# Fitting a nanobody to a DsrE family protein

The target, a DsrE family protein from Actinomycetes: MAAVIERRTWDVLVVLTAPPHTTDALTTVIRLAQAVLARDGSIRIWACGYNTMLTQNSLGETKPADLRGPADPAPTAATLIRRLLTDHKGQLGWIACTACSSERGARDHLPEVRLRSDARLAATIAAARRTVYIGGA

The starting binder, a 119-residue nanobody (VHH): EVQLVESGGGLVKPGGSLRLSCAASGFTFSSYAMAWFRQAPGKEREFVSKIGRLGRIFYADSVKGRFTISRDNAKNSLYLQMNSLRAEDTAVYYCARIDYVYLPGLNIWGQGTLVTVSS

Here is the predicted structure of the unmutated complex.
């Protein structure tokens, strides 16, 4: 039986399970990705759990404006992730877990996001020189 | 002031070749990743190729094997050699300086150079 084969090696894989709304995990992942990219490295994010909600088209491009704050609304997480993927295509990847997405009704991911079942996780880890787990308490 | 000026675009037949250049000024060229993007009429700007500040090269799947990115840090210049051109390569090609420090999407862009591939 042929094994699942990744056609290239990535420098870093992040397995992201920490809840996005109760931690600073997204900021940590973005800063790690920027550091890897600045060293000409390659990095993929495997988003699991509620992190599958970060890349929904339904989030729109900007957060609701603060009526007492600045005139320009801040970008959504989906917008920030899409910009990173666009700027670093071939160097940065974002994978959303299929099962986690289905369980949460996360039906409409950004076109730059790849969906993979958890059956692909072991091969995805094996294709990385380093794997970093960013989980919840 | 940071400036990126593209040149080398033009009309070429399918199967032909062109070499694009991007002259950079106003910043330390060797400290930044540089990239080519393109925008066809009615479409969003799309990634073509990137060369990192340490020299690692990345290509979009649609151009692998046909396009070659290079940089010359002594001349503050970025290049894109485009071979085996196809009609679908018709677009305005943009040189970009990639920003790692601020929010994603704060790249600096050139004005673009038009490449037309047609019979």
């Amino acid at each position: 039986m042929a094994a699942v084969i990744e056609r290239r090696t990535w420098d870093v894989l992040v397995v992201l399970t920490a809840p996005p709304h109760t931690t600073d995990a997204l900021t940590t992942v973005i800063r790690l990705a920027q550091a890897v990219l600045a060293r000409d490295g390659s990095i993929r994010i495997w988003a699991c759990g509620y992190n599958t909600m970060l890349t929904q088209n339904s989030l729109g491009e900007t957060k609701p404006a603060d009526l007492r704050g600045p005139a320009d609304p801040a970008p959504t997480a989906a917008t920030l992730i899409r910009r990173l993927l666009t700027d670093h295509k071939g160097q940065l990847g974002w994978i959303a877990c299929t099962a986690c997405s289905s369980e949460r009704g996360a039906r409409d991911h950004l076109p730059e996001v790849r969906l993979r079942s958890d059956a692909r996780l072991a091969a995805t880890i094996a294709a990385a020189r380093r794997t970093v787990y960013i989980g919840g308490a | 002031e940071v400036q990126l000026v593209e040149s080398g675009g033009g009309l070429v037949k399918p199967g032909g070749s062109l070499r694009l250049s991007c002259a950079a000024s106003g910043f330390t060229f060797s400290s930044y990743a540089m990239a080519w993007f393109r925008q066809a009429p009615g479409k969003e700007r799309e990634f073509v190729s990137k060369i990192g500040r340490l020299g690692r090269i990345f290509y979009a799947d649609s151009v692998k094997g046909r396009f070659t990115i290079s940089r010359d840090n002594a001349k503050n210049s970025l290049y894109l050699q485009m071979n085996s051109l196809r009609a679908e390569d018709t677009a305005v090609y943009y040189c970009a300086r990639i920003d790692y420090v601020y929010l994603p999407g704060l790249n600096i862009w050139g004005q673009g150079t038009l490449v037309t591939v047609s019979s």

The site combined two helical stretches of the target with the loops that follow them, one around Asp40 and the other running from His88 to Gln91. The nanobody's CDR2 loop lay against both target loops, while its CDR3 reached the helices at target Leu37, Ala38, Arg83 and Asp87. The framework also took part, including a salt bridge from binder Glu44 to target Arg82. Residues are numbered sequentially along each chain, without an antibody numbering scheme.

All the structures and binding effects described here were predicted by computation, and none was measured. Each variant was made from the best design up to that point, called the template.

## CDR2 and CDR3 around the target's Asp40 loop and helices

Mutating binder leucine 54 to lysine was predicted to be deleterious. In the template, this CDR2 leucine rested against target Arg39 and Asp40, and its backbone hydrogen-bonded to Asp40. A lysine might pair with the aspartate, but it would also bring a positive charge near the arginine. The variant could not be placed reliably on the target, so the cause remained uncertain.

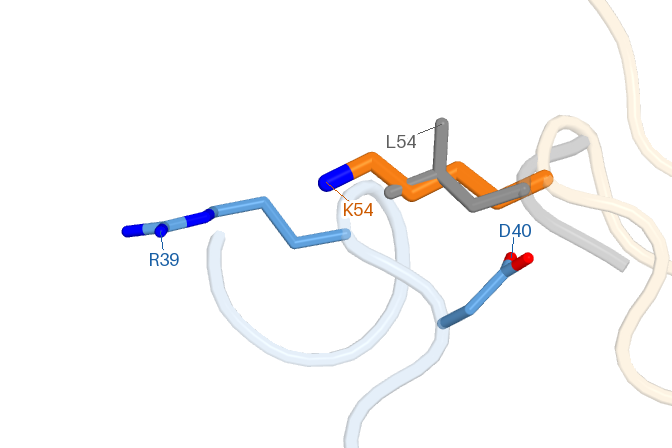
Binder leucine 54 to lysine, with the old side chain in gray, the new one in orange, and target Arg39 and Asp40 in blue. Each close-up shows one of several predicted models, with close polar atoms joined by dashes; the text counts only contacts that most of the models share.

Arginine 53 to glutamate in CDR2, together with leucine 103 to isoleucine in CDR3, was predicted to be strongly deleterious. Binder Arg53 had donated a hydrogen bond to the backbone of target Ala38 and used its own backbone to bond with Asp40, whereas binder Leu103 only grazed target Leu80. No dependable model of the complex emerged. Putting an acid beside target Asp40 was a plausible problem, though this variant could not separate the mutations.

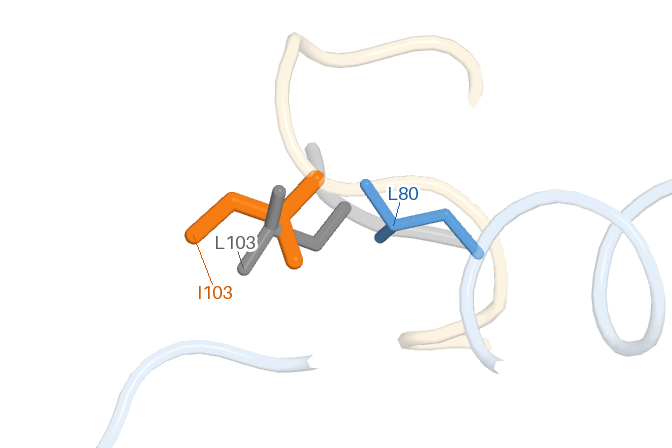
Binder leucine 103 to isoleucine, beside target Leu80.

A variant combining arginine 56 to leucine with tyrosine 100 to phenylalanine was also predicted to be strongly deleterious. Binder Arg56, although close to the like charge of target Arg8, had formed a salt bridge with target Asp11 and hydrogen bonds with Asp40. Binder Tyr100 had lain against target Leu37, Ala38 and His88. Leucine cannot make a salt bridge and phenylalanine lacks the tyrosine hydroxyl, but with the variant's placement uncertain, neither loss could be singled out.

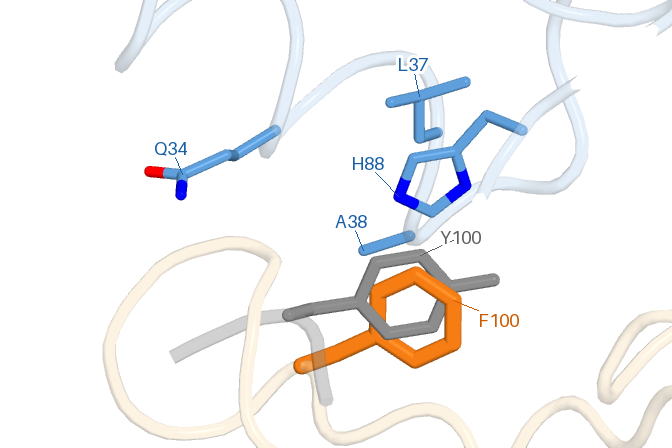
Binder tyrosine 100 to phenylalanine, overlaid on the template's pose, with target Gln34, Leu37, Ala38 and His88.

For leucine 54 to isoleucine, the predicted effect was deleterious. The leucine's contacts with target Arg39 and Asp40 again gave way to an unresolved binding mode. Isoleucine has the same size and greasy character but branches closer to the backbone, which suggests that shape mattered in this part of CDR2.

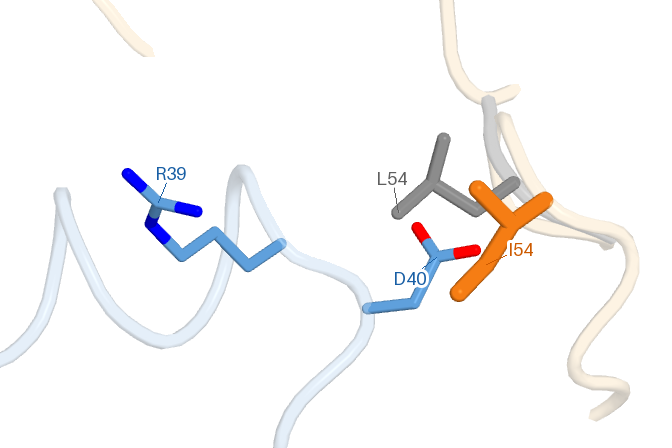
Binder leucine 54 to isoleucine, next to target Arg39 and Asp40.

## Where CDR2 meets target Gly90 and Gln91

Changing phenylalanine 58 to leucine was predicted to be deleterious. The binder's ring had covered target Gly90 and Gln91, and the leucine variant found no convincing position on the target. Glycine leaves the backbone exposed, and a flat ring probably lies against such a surface better than a smaller, branched side chain.

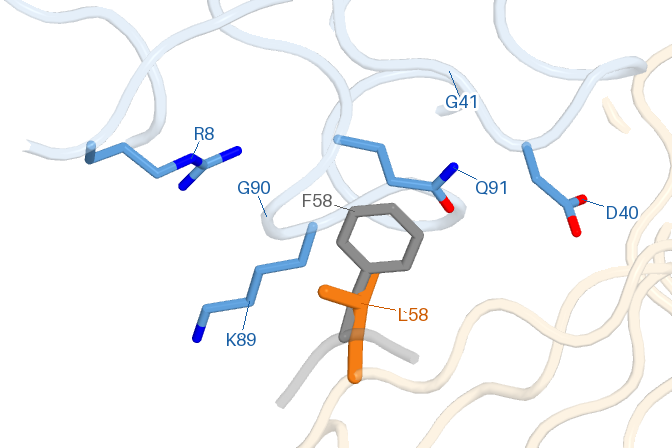
Binder phenylalanine 58 to leucine, with target residues including Asp40, Gly90 and Gln91.

Phenylalanine 58 to tryptophan, paired with valine 101 to lysine, was predicted to be beneficial. Binder Trp58 kept the contacts with target Gly90 and Gln91 and also reached Asp40, spanning the two target loops. In CDR3, Val101 had made no lasting contact, while Lys101 hydrogen-bonded to target Gln34 through its backbone, with no evident partner for its charge. Either mutation could have helped, and both entered the template.

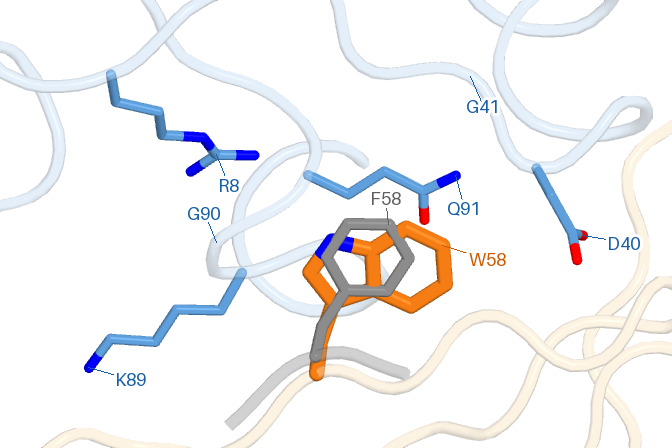
Binder phenylalanine 58 to tryptophan, among target residues including Asp40, Gly90 and Gln91.

On this new template, tryptophan 58 to tyrosine came out as deleterious in the prediction. The tyrosine hydrogen-bonded to the backbone of target Asp40 and Gly41 and touched Asp40, Ser42 and Gln91, but it no longer covered Gly90. The added hydrogen bonds apparently did not make up for the broader face of tryptophan, which stayed.

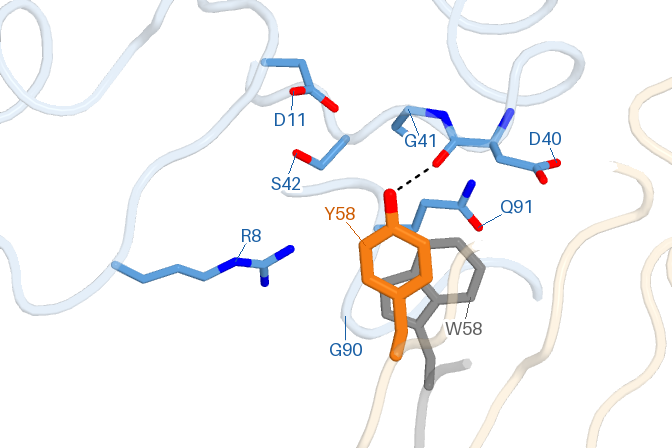
Binder tryptophan 58 to tyrosine, with target residues including Asp40, Gly41, Ser42, Gly90 and Gln91.

## Around the target's Asp40 and Asp87

Leucine 54 to glutamate and tyrosine 102 to tryptophan were together predicted to be strongly deleterious. Binder Glu54 retained the backbone hydrogen bond to target Asp40 but brought its own negative charge close to that aspartate. Binder Trp102 settled against target Ile30 and Arg31, where the tyrosine had merely brushed Gln34. Repulsion may have outweighed the extra packing, although the tryptophan was not tested alone.

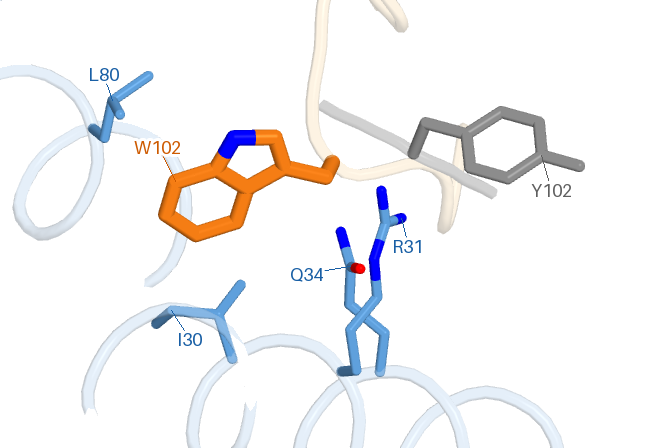
Binder tyrosine 102 to tryptophan, with target Ile30, Arg31, Gln34 and Leu80.

Arginine 53 to glutamate, this time by itself, was predicted to be strongly deleterious. The hydrogen bonds to target Ala38 and Asp40 disappeared, leaving only glancing contact with both. Glutamate cannot replace arginine as a hydrogen-bond donor, and its charge was probably unwelcome near Asp40. On this template, the mutation did its damage without any change at binder position 103.

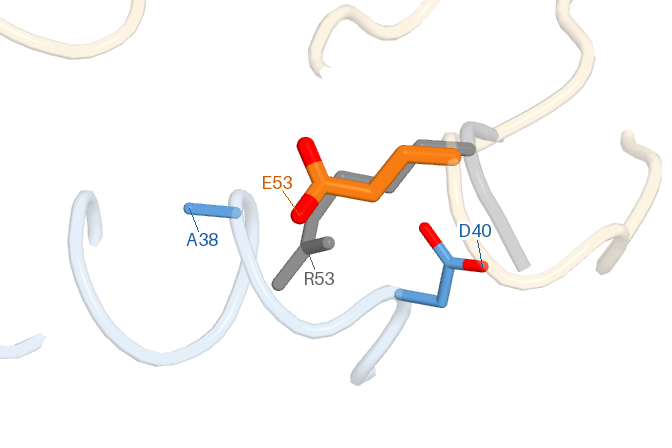
Binder arginine 53 to glutamate, beside target Ala38 and Asp40.

The prediction for glycine 55 to asparagine plus glycine 105 to lysine was deleterious. Binder Asn55 made the same backbone hydrogen bond to target Asp40 as the glycine had. Binder Lys105 found no stable partner, where Gly105 had lightly touched target Arg83 and Asp87. Neither side chain added a contact, and either may have strained a loop shape that glycine allowed.

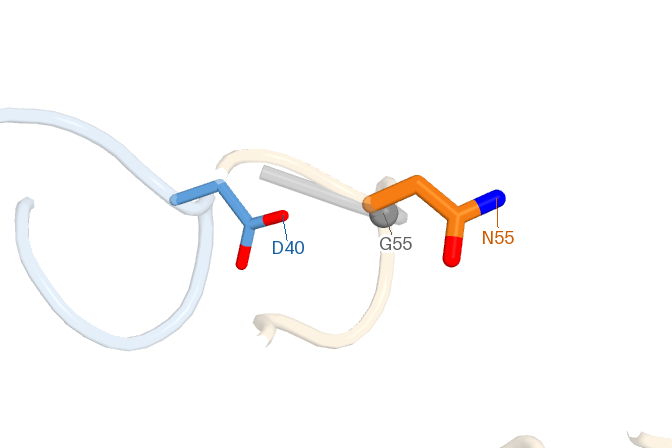
Binder glycine 55 to asparagine, with target Asp40.

Glycine 105 to aspartate was likewise predicted to be deleterious. The aspartate formed a salt bridge with target Arg83 but also sat near the negative charge of target Asp87, and neighboring binder Pro104 lost its contact with target Leu80. On a surface of mixed charge, a new ion pair can evidently cost more than it returns.

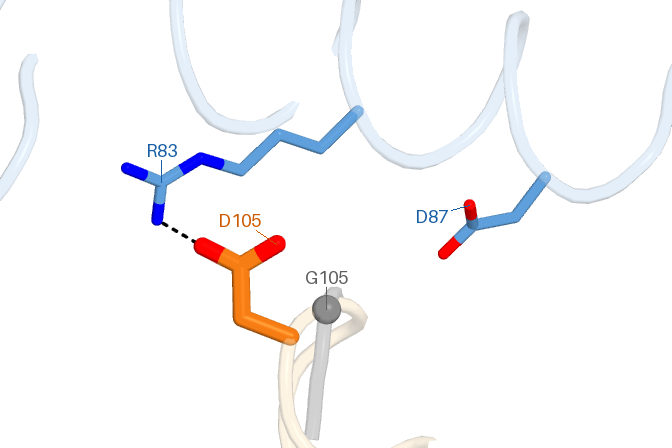
Binder glycine 105 to aspartate, with target Arg83 and Asp87.

Mutating leucine 54 to serine along with isoleucine 98 to phenylalanine was predicted to be beneficial. Binder Ser54 gave up the contact with target Arg39, but kept the backbone bond to Asp40 and added a hydrogen bond from its hydroxyl. In CDR3, Phe98 pressed against target Asp87 and His88, where isoleucine had scarcely reached His88.

The surroundings shifted too. Binder Phe37 gained contact with target Asp87, and binder Tyr100 gained contact with target Gln34 and a hydrogen bond to His88. Binder Lys50 lost its hydrogen bond to that histidine, and the backbones of binder Gly55 and Arg56 lost theirs to target Asp40. A small donor suits an aspartate and a ring suits a histidine, so the credit could not be divided. Both mutations were carried forward.

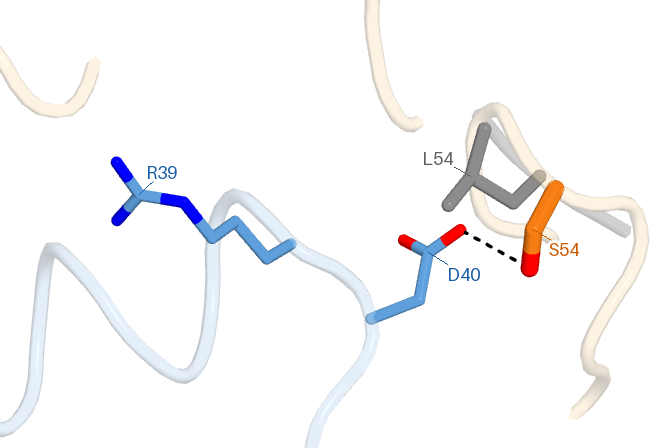
Binder leucine 54 to serine, next to target Arg39 and Asp40.

## The target's paired loops and helical face

Arginine 53 to valine with tryptophan 58 to threonine was predicted to be strongly deleterious. Binder Val53 preserved the backbone bond to target Asp40, which was all that Arg53 steadily contributed in this template. Binder Thr58, however, only skimmed target Lys89 and Gln91 in place of tryptophan's packing across Asp40, Gly90 and Gln91. Elsewhere, binder Glu44 came near the like charge of target Glu61, and binder Lys50 met target His88. Losing the ring was the most visible cost, though the valine may have contributed.

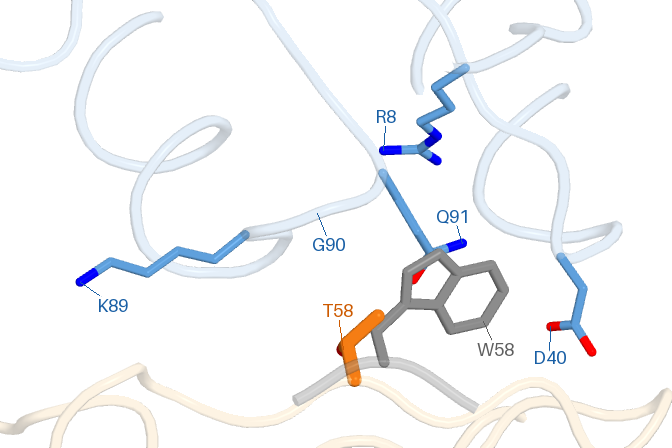
Binder tryptophan 58 to threonine, with target Arg8, Asp40, Lys89, Gly90 and Gln91.

Leucine 103 to tyrosine had a beneficial predicted effect and joined the template. The binder's leucine had made only faint contact with target Gln34 and Leu80. Tyrosine nestled against target Ile30, Leu80 and Leu84 and hydrogen-bonded to the backbone of Leu80. Binder Pro104 lost its packing against target Leu80 and its backbone bond to Arg83, and binder Asn107 lost its bond to target Asp87. Covering the hydrophobic patch while satisfying the hydroxyl seemed to outweigh those losses.

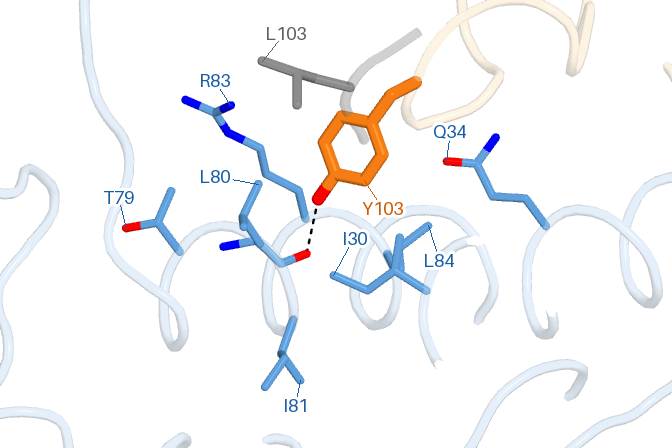
Binder leucine 103 to tyrosine, among target residues including Ile30, Leu80 and Leu84.

Glycine 52 to tyrosine, combined with tryptophan 58 to histidine, was predicted to be strongly deleterious. Binder Gly52 had been just within reach of target Asp40, while binder Trp58 had spanned target Asp40, Gly90 and Gln91. The variant yielded no trustworthy arrangement to inspect. Crowding at position 52 and a smaller, more polar ring at position 58 were both possible causes.

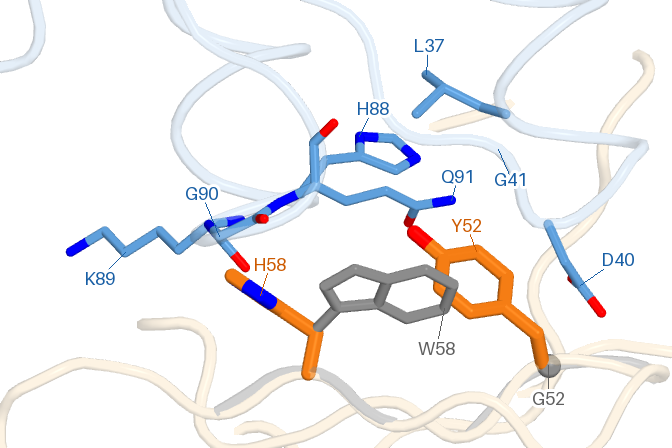
Binder glycine 52 to tyrosine and tryptophan 58 to histidine, overlaid on the template's pose, with target residues including Leu37, Asp40, His88, Gly90 and Gln91.

## The interface as a whole

The best design carried leucine 54 to serine, phenylalanine 58 to tryptophan, isoleucine 98 to phenylalanine, valine 101 to lysine and leucine 103 to tyrosine. Together, these mutations were predicted to be strongly beneficial relative to the start, and the interface was modelled with confidence.

Its sequence: EVQLVESGGGLVKPGGSLRLSCAASGFTFSSYAMAWFRQAPGKEREFVSKIGRSGRIWYADSVKGRFTISRDNAKNSLYLQMNSLRAEDTAVYYCARFDYKYYPGLNIWGQGTLVTVSS

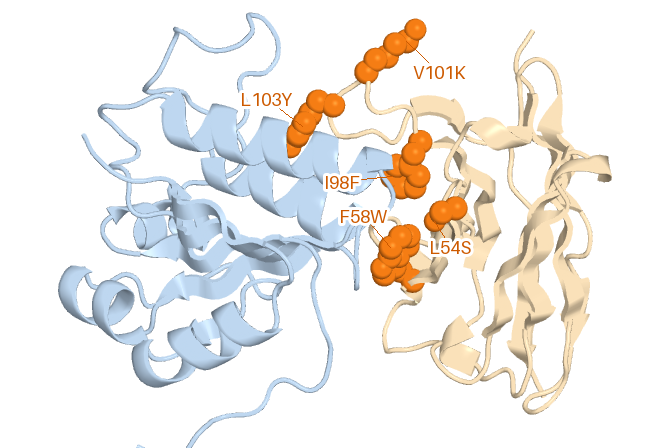
The final complex, with the target in pale blue, the binder in pale orange, and side chains that differ from the start as orange spheres.

At the target's Asp40 loop, the predictions favored a CDR2 rich in hydrogen-bond donors. Binder Ser54 and the backbone of Arg53 engaged target Asp40, while binder Arg56 also paired with target Asp11. Binder position 58 called for a broad aromatic ring across target Asp40, Gly90 and Gln91: in single mutations, tryptophan did better than tyrosine, and phenylalanine better than leucine.

On the helical face, the predictions favored aromatic CDR3 residues. The clearest case was binder Tyr103 against target Ile30, Leu80 and Leu84. Binder Tyr100 and Phe98 met at target His88, although Phe98, like Ser54 and Lys101, arrived as part of a pair, and Lys101 made no steady contact in the final model. The framework added salt bridges from binder Glu44 and Arg45 to target Arg82 and Asp87, respectively.

The predictions argued against acidic side chains near target Asp40, lysine or isoleucine at binder position 54, and a smaller side chain at 58. They also favored leaving binder glycines 52, 55 and 105 alone, though only 105 was tested singly. Overall, they favored donors facing the target's acidic loop, with large rings covering its exposed backbone and hydrophobic patch.